# Substitutions in a minibinder against an ArsR family regulator

The binder covered a mostly helical surface of an ArsR family transcriptional regulator from Actinomycetes, where leucine, valine and alanine side chains lay beside polar and charged ones. All structures and binding effects here were computed, and none is an experimental finding.

Target sequence: MTPETSAGPGQAPHPRHALAPLLSSAVRLSIVAALAATDKAEFGYVRDLVEITDSALSKQISRLEEEGWVTVEKGQVGRRPRTWLRLTEAGTAAYRRHLAALAAIAGPLR

Starting binder, 83 residues: NFVDRVIDRVLRGMTRLSRRYKRFIRRMLRRIMRGIQRILNLSRETIENVIRILARIFEQAGLNGEDNEDGAALREAEEEEEQ

Modelled complex:
Amino acid sequence: MTPETSAGPGQAPHPRHALAPLLSSAVRLSIVAALAATDKAEFGYVRDLVEITDSALSKQISRLEEEGWVTVEKGQVGRRPRTWLRLTEAGTAAYRRHLAALAAIAGPLR
Amino acid sequence: NFVDRVIDRVLRGMTRLSRRYKRFIRRMLRRIMRGIQRILNLSRETIENVIRILARIFEQAGLNGEDNEDGAALREAEEEEEQ
Repeated sequence: MTPETSAGPGQAPHPRHALAPLLSSAVRLSIVAALAATDKAEFGYVRDLVEITDSALSKQISRLEEEGWVTVEKGQVGRRPRTWLRLTEAGTAAYRRHLAALAAIAGPLR
Repeated sequence: NFVDRVIDRVLRGMTRLSRRYKRFIRRMLRRIMRGIQRILNLSRETIENVIRILARIFEQAGLNGEDNEDGAALREAEEEEEQ
């Protein structure tokens, strides 16, 4: 007799509960994935990589910044304004937890 | 490699998506899968399942964009590029 095990409340969470709601968006997941691959990135680079408009990226960065996952650094290269984006430690951890949750949902299934 | 082959197979079946959007999905899936494999040692079956899950998420965003900001932004960029 191998009963289907239901984890009780407060035991081990089901993997789906470790998914980050902010990363259910394909666009936000793409932005975070791009930033996870580098130490920091210029706004225009991320915009072009994710293939969205300035306005759309700005909105998404604001949401990620509110969550504490992305920091924005304004500066200049010569007389040109530059905006740099970086994942925080919290953002990196949230991204990695999200990836682990996806893998747990997907397998090691039979 | 195996991950690339699975991604290409899954995207080939998504015939309702533009070529440009498929290039975008391929690039993102490769980045995400690299991240997963750095932190997890997954069987080939689990890798394939993760790729299918992610690809479905991106496909839905590309096909159902009229009512959410993901799809609207992605479709707008796609239409400009396909001109």

Each variant was built on the reference, the best design so far, and compared with it. Residues belong to the binder unless marked as the target's.

## Valine in place of Phe24

Phe24, in helix 2, rested against target Val50 and Glu51. Valine was flagged as making little difference to predicted affinity. It kept only the Glu51 contact, but Arg23 gained a salt bridge to that target residue, possibly compensating. The starting design remained the reference.

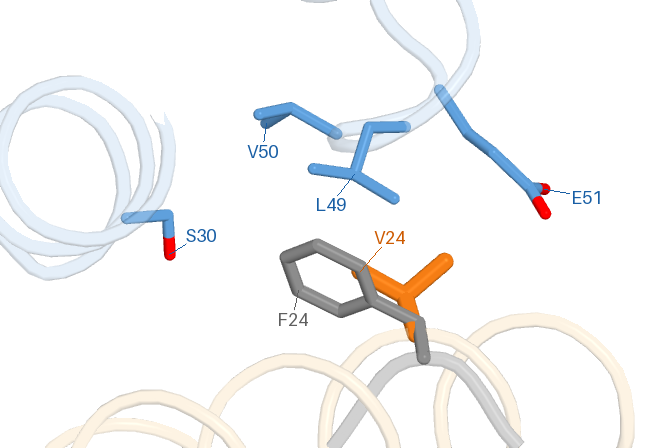
Valine (orange) in place of Phe24 (gray), with target Ser30, Leu49, Val50 and Glu51 in blue. Only one of the repeated predictions is pictured each time, with dashes for its possible hydrogen bonds; the text counts only contacts that most of the models share.

## Leucine in place of Phe24, arginine in place of Ile36, phenylalanine in place of Leu74

Phe24 touched target Val50 and Glu51, Ile36 (helix 2) target Leu99, and Leu74 (helix 4) target Val27. This variant's predicted grip was far looser. No reliable pose emerged, so contacts could not explain the loss.

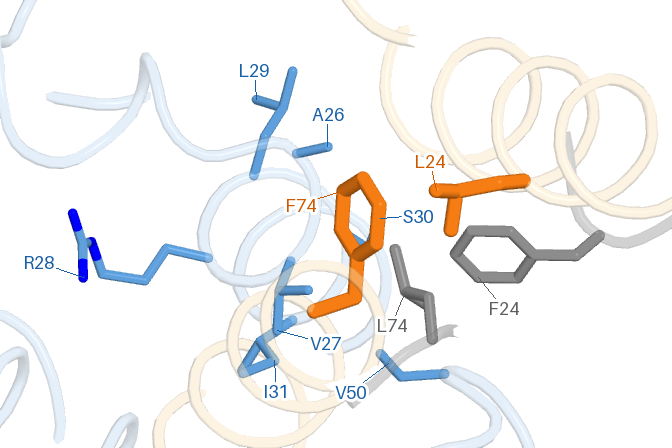
Leu24 and Phe74 overlaid on the reference pose, near target Ala26, Val27 and Val50.

## Tyrosine in place of Arg20

Arg20, in helix 2, formed a salt bridge with target Glu51. With tyrosine installed, the binder was predicted to be inferior. The neutral ring only grazed that glutamate, suggesting that the charge pair had been useful in this pose.

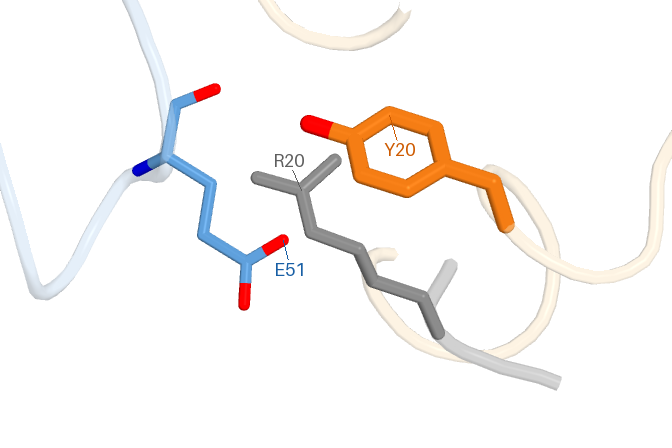
Tyrosine in place of Arg20, beside target Glu51.

## Asparagine in place of Phe24, arginine in place of Met28, serine in place of Thr46

Phe24 met target Val50 and Glu51, Met28 (helix 2) target Ser30 and Leu49, and Thr46 (helix 3) target Ala106 and Gly107. When these substitutions went in, computed affinity fell sharply. The binder could not be placed with confidence, perhaps because two hydrophobic interface positions had turned polar.

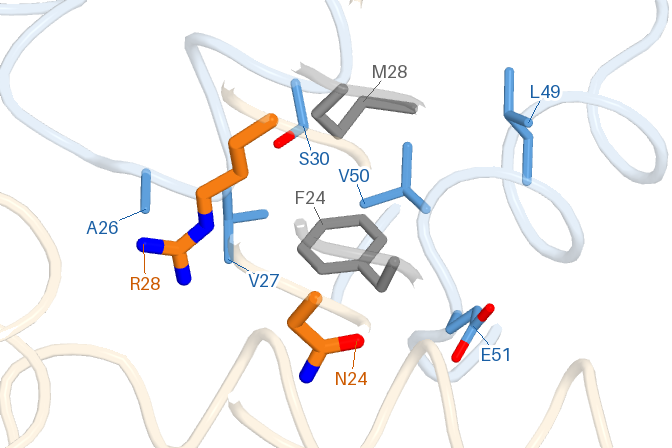
Arg28 and Asn24 overlaid on the reference pose, near target Ser30, Leu49 and Val50.

## Tyrosine in place of Ile36, glutamine in place of Val50, leucine in place of Asp70

Ile36 touched target Leu99, and Val50 (helix 3) target Ala103 and Ala106, while Asp70 (helix 4) hydrogen-bonded to target Ser25 and Ala26. The trio was flagged for a large predicted affinity loss. The binder sat differently, with Tyr36 bonding to target Leu23 and His98, Gln50 bonding to target Ser30, and Leu70 against target Tyr95. The altered polarity may have disfavored the original fit.

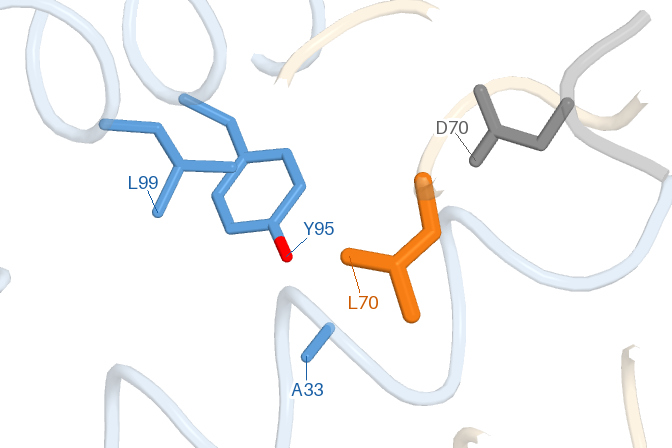
Leucine in place of Asp70, near target Tyr95, with the old binder overlaid on the new pose.

## Tryptophan in place of Ala73

Ala73, in helix 4, scarcely reached target Ile52 and Ala56. The tryptophan variant's modelled grip was tighter. Trp73 lay against target Ala26, Val27 and Ile52 and hydrogen-bonded to the backbone of target Val50. Filling this hydrophobic space apparently outweighed the loss of Asp70's bonds to target Ser25 and Ala26. This variant became the reference.

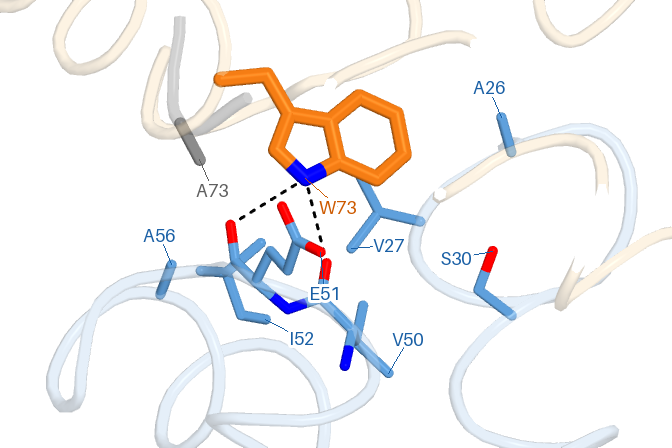
Tryptophan in place of Ala73, among target Ala26, Val27, Val50 and Ile52.

## Isoleucine in place of Thr46, aspartate in place of Glu69

Thr46 touched target Ala106 and Gly107, and Glu69 (helix 4) paired with target Arg63. With both substitutions installed, the binder was predicted to be much inferior. Ile46 kept only target Gly107, the shorter Asp69 lost the salt bridge, and Arg31 traded target Tyr45 and Leu49 for Ala33. Neither substitution could be blamed alone.

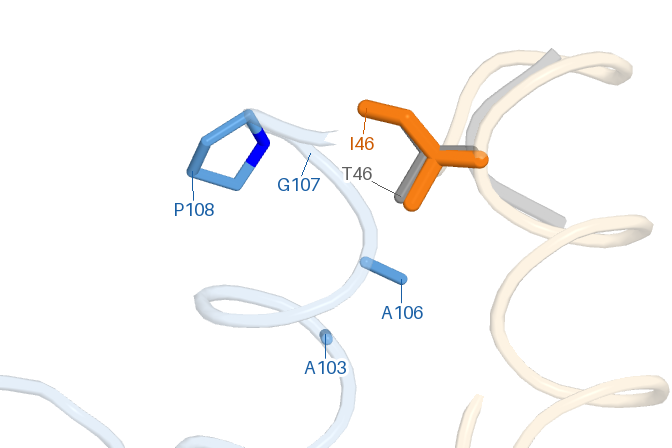
Isoleucine in place of Thr46, near target Ala106 and Gly107.

## Glutamate in place of Arg23, arginine in place of Gln37, aspartate in place of Glu69

Arg23 and Gln37, in helix 2, had no lasting target contact, whereas Glu69 paired with target Arg63. When the three went in, predicted affinity dropped steeply. Asp69 kept the salt bridge this time, and Glu23 and Arg37 stayed unengaged. Contacts with target Tyr45, Ala100 and Ala103 were lost elsewhere, for no evident reason.

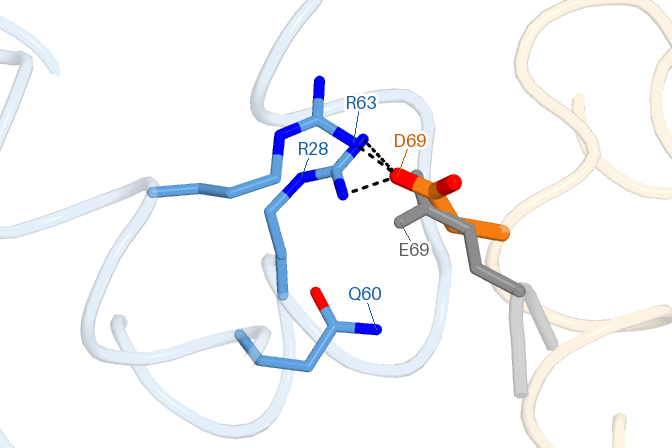
Aspartate in place of Glu69, near target Arg28, Gln60 and Arg63.

## Leucine in place of Arg31, aspartate in place of Thr46

Arg31 (helix 2) hydrogen-bonded to target Tyr45 and touched target Leu49, while Thr46 met target Ala106 and Gly107. The pair was flagged for a predicted affinity loss. Leu31 contacted target Ala34 and Leu49 but could not supply the hydrogen bond. Asp69 disengaged, plausibly because its charge suited that nonpolar patch poorly.

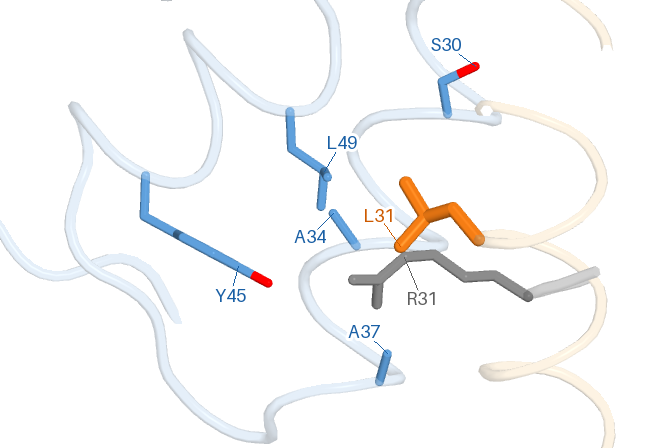
Leucine in place of Arg31, near target Ala34, Tyr45 and Leu49.

## Alanine in place of Arg20, phenylalanine in place of Leu40, leucine in place of Asp67

Arg20 paired with target Glu51. In the loops, Leu40 touched target Ala100 and Asp67 had no stable partner. This variant's computed grip was looser. Phe40 added target Leu99 and Leu67 reached target Val27, but these gains seemingly failed to repay the lost salt bridge and helix 3 contacts around target Ala106.

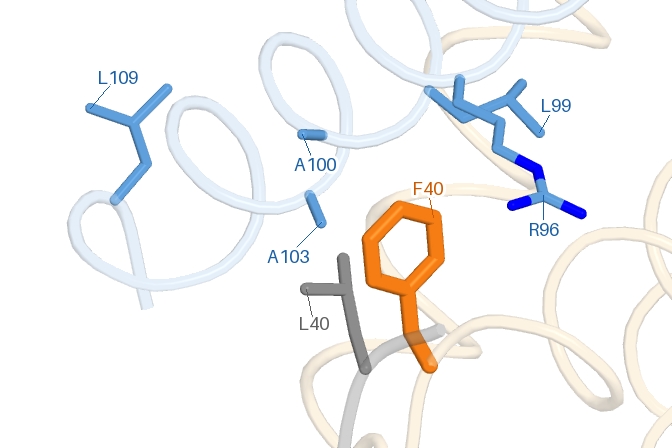
Phenylalanine in place of Leu40, near target Leu99 and Ala100.

## Phenylalanine in place of Ile36

Ile36 leaned on target Leu99. With phenylalanine installed, the binder was modelled as inferior. The ring also reached target Leu102 and Ala103, but Leu42 lost target Ala103 and Thr46 lost target Ala106. The added bulk probably displaced its neighbors.

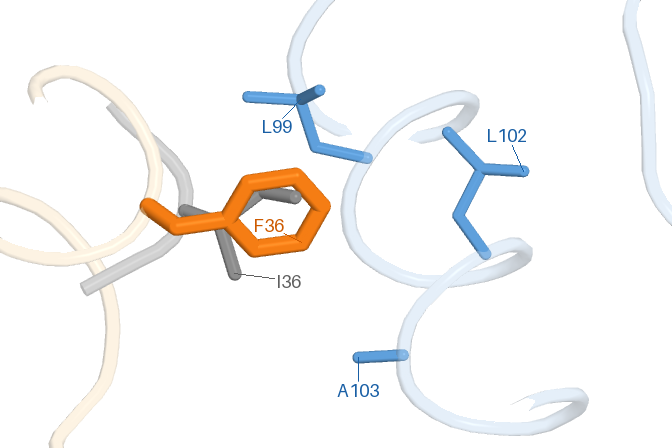
Phenylalanine in place of Ile36, beside target Leu99, Leu102 and Ala103.

## Leucine in place of Asn49, tyrosine in place of Asp67, tryptophan in place of Asp70

Asn49 (helix 3) hydrogen-bonded to the backbone of target Ala106, Asp67 was unengaged, and Asp70 brushed target Ala56 and Gln60. When these substitutions went in, predicted affinity fell heavily. Trp70 found target Val27 and Ile52, but Tyr67 found no partner, Leu49 lacked the backbone bond, and Glu69 lost its salt bridge. The polar losses may have dominated.

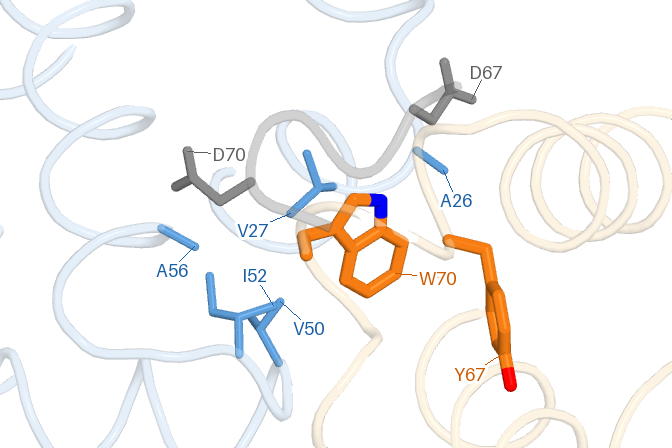
Trp70 and Tyr67 with target Val27 and Ile52, the old binder overlaid on the new pose.

## Arginine in place of Glu45

Glu45, in helix 3, made no consistent target contact. The charge reversal was flagged as roughly neutral for predicted affinity. Arg45 was equally unengaged, which probably explained the result, and the reference stayed unchanged.

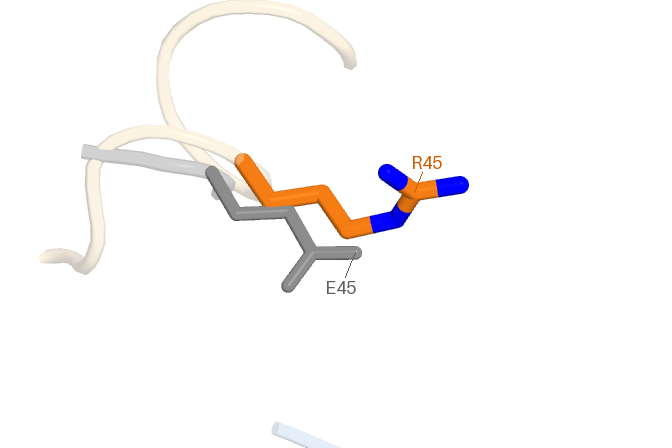
Arginine in place of Glu45, with no target residue near enough to draw.

## Arginine in place of Asn49, methionine in place of Leu54

Asn49 bonded to the backbone of target Ala106, and Leu54 (helix 3) grazed target Leu29 and Leu102. This variant's predicted grip was much looser. Met54 settled against target Leu102, but Arg49 lacked the hydrogen bond and Trp73 lost target Ile52. Both replacements of Asn49 had removed that bond, hinting at its value, though neither was tested alone.

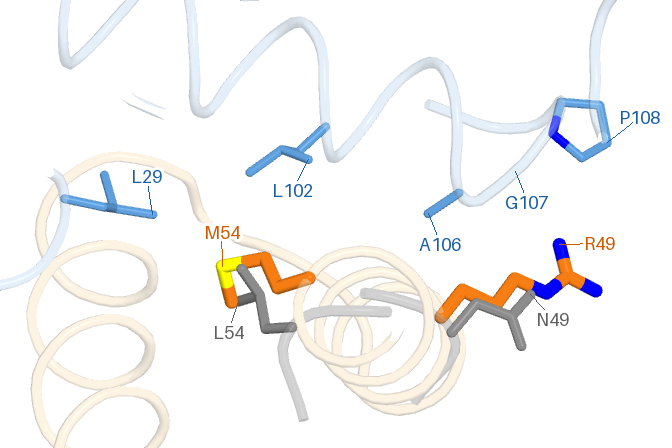
Arg49 and Met54, near target Leu29, Leu102 and Ala106.

## Arginine in place of Glu45, isoleucine in place of Thr46, arginine in place of Glu48

Neither helix 3 glutamate held the target, while Thr46 touched target Ala106 and Gly107. With all three installed, the binder was predicted to be superior. Arg45 hydrogen-bonded to the target backbone at Gly107 and Leu109, Arg48 at Arg110, and Asn49 newly at Leu109. Ile46 touched target Gly107.

Long hydrogen-bond donors likely suited the exposed carbonyls of the target's C-terminal tail. Since Arg45 alone had changed little, the gain appeared to need one or both companions. This variant became the reference.

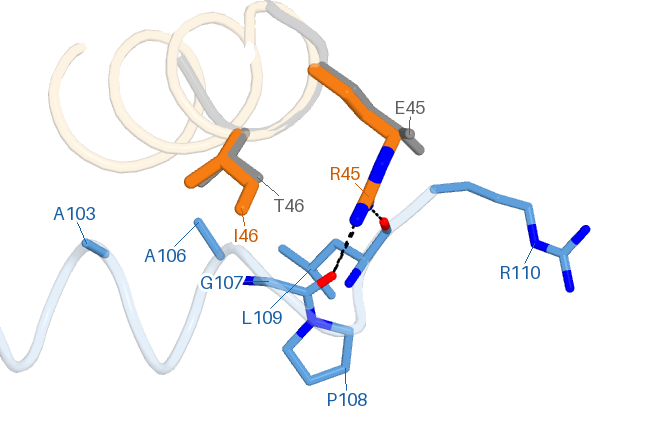
Ile46 and Arg45, near target Gly107, Leu109 and Arg110.

## Valine in place of Ile36

Ile36 still rested on target Leu99. When valine went in, computed affinity held about level. The contact survived, suggesting that a smaller branched side chain sufficed, but the substitution was not carried forward.

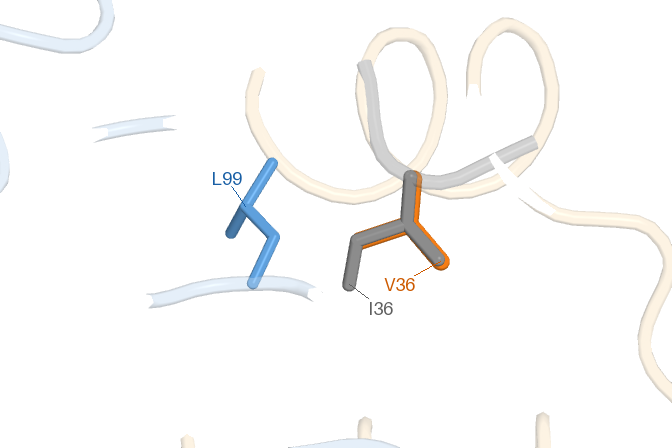
Valine in place of Ile36, beside target Leu99.

## Glutamine in place of Ala61, alanine in place of Trp73

Ala61 (helix 3) brushed target Ala26, while Trp73 covered target Ala26, Val27, Val50 and Ile52. The pair was flagged for a predicted affinity gain. The pose shifted, Gln61 met target Ser24, and Arg20 lost its salt bridge. Ala73 made only glancing contact, but Phe24 moved onto target Val27 and Ile52, perhaps taking over the tryptophan's role. The two effects were not separated, and both substitutions were kept.

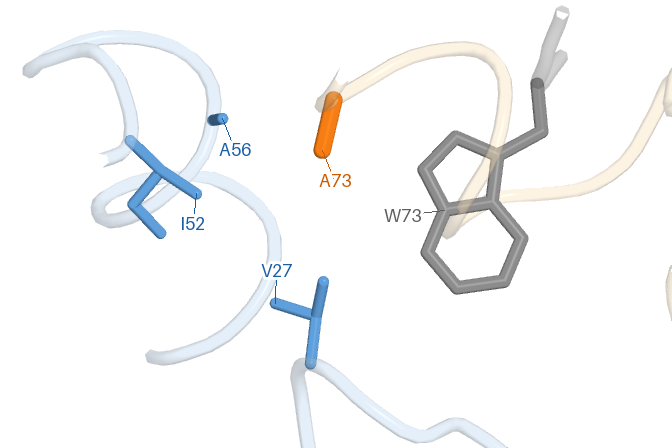
Alanine in place of Trp73, near target Val27 and Ile52, with the old binder overlaid on the new pose.

## The final design and what the target wants

That last variant was the best overall, with far better predicted binding than the start. It carried Arg45, Ile46, Arg48 and Gln61, with position 73 back to alanine.

Final sequence: NFVDRVIDRVLRGMTRLSRRYKRFIRRMLRRIMRGIQRILNLSRRIIRNVIRILARIFEQQGLNGEDNEDGAALREAEEEEEQ

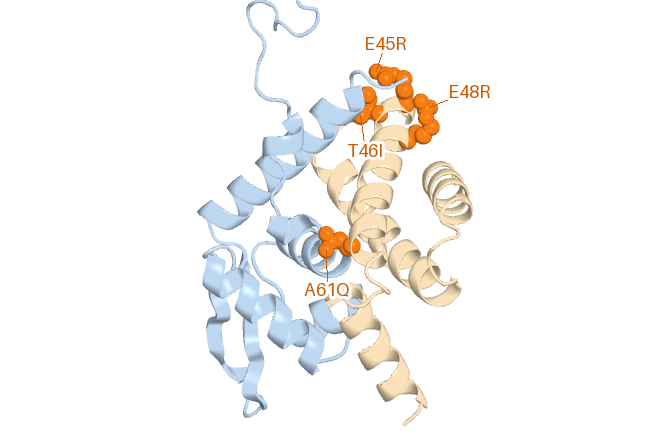
The final complex, with the target pale blue, the binder pale orange and side chains differing from the start as orange spheres.

The predictions favored a hydrophobic center, with Ile32, Ile36, Ile39, Leu40, Ile53 and Leu54 covering target Leu29, Leu99, Leu102 and Ile105. Position 36 suited a compact, branched side chain. Target Val27 and Ile52 appeared to welcome an aromatic ring, from position 73 or 24 depending on the pose.

Around that center, they favored hydrogen-bond donors at 45, 48 and 49 for the target's C-terminal backbone, arginine at 27 for target Glu51, and arginine at 31 for the backbone of target Leu49. Acidic Glu69 faced target Arg28 and Arg63, and Asp70 bonded to target Ser25 and the adjoining backbone.

The predictions disfavored extra bulk at 36 and, in the starting pose, removing the charge at 20. Less certainly, because the substitutions came in groups, they argued against polar residues at 24 and 28, aspartate at 46 or 69, and replacing Asn49 or Asp70.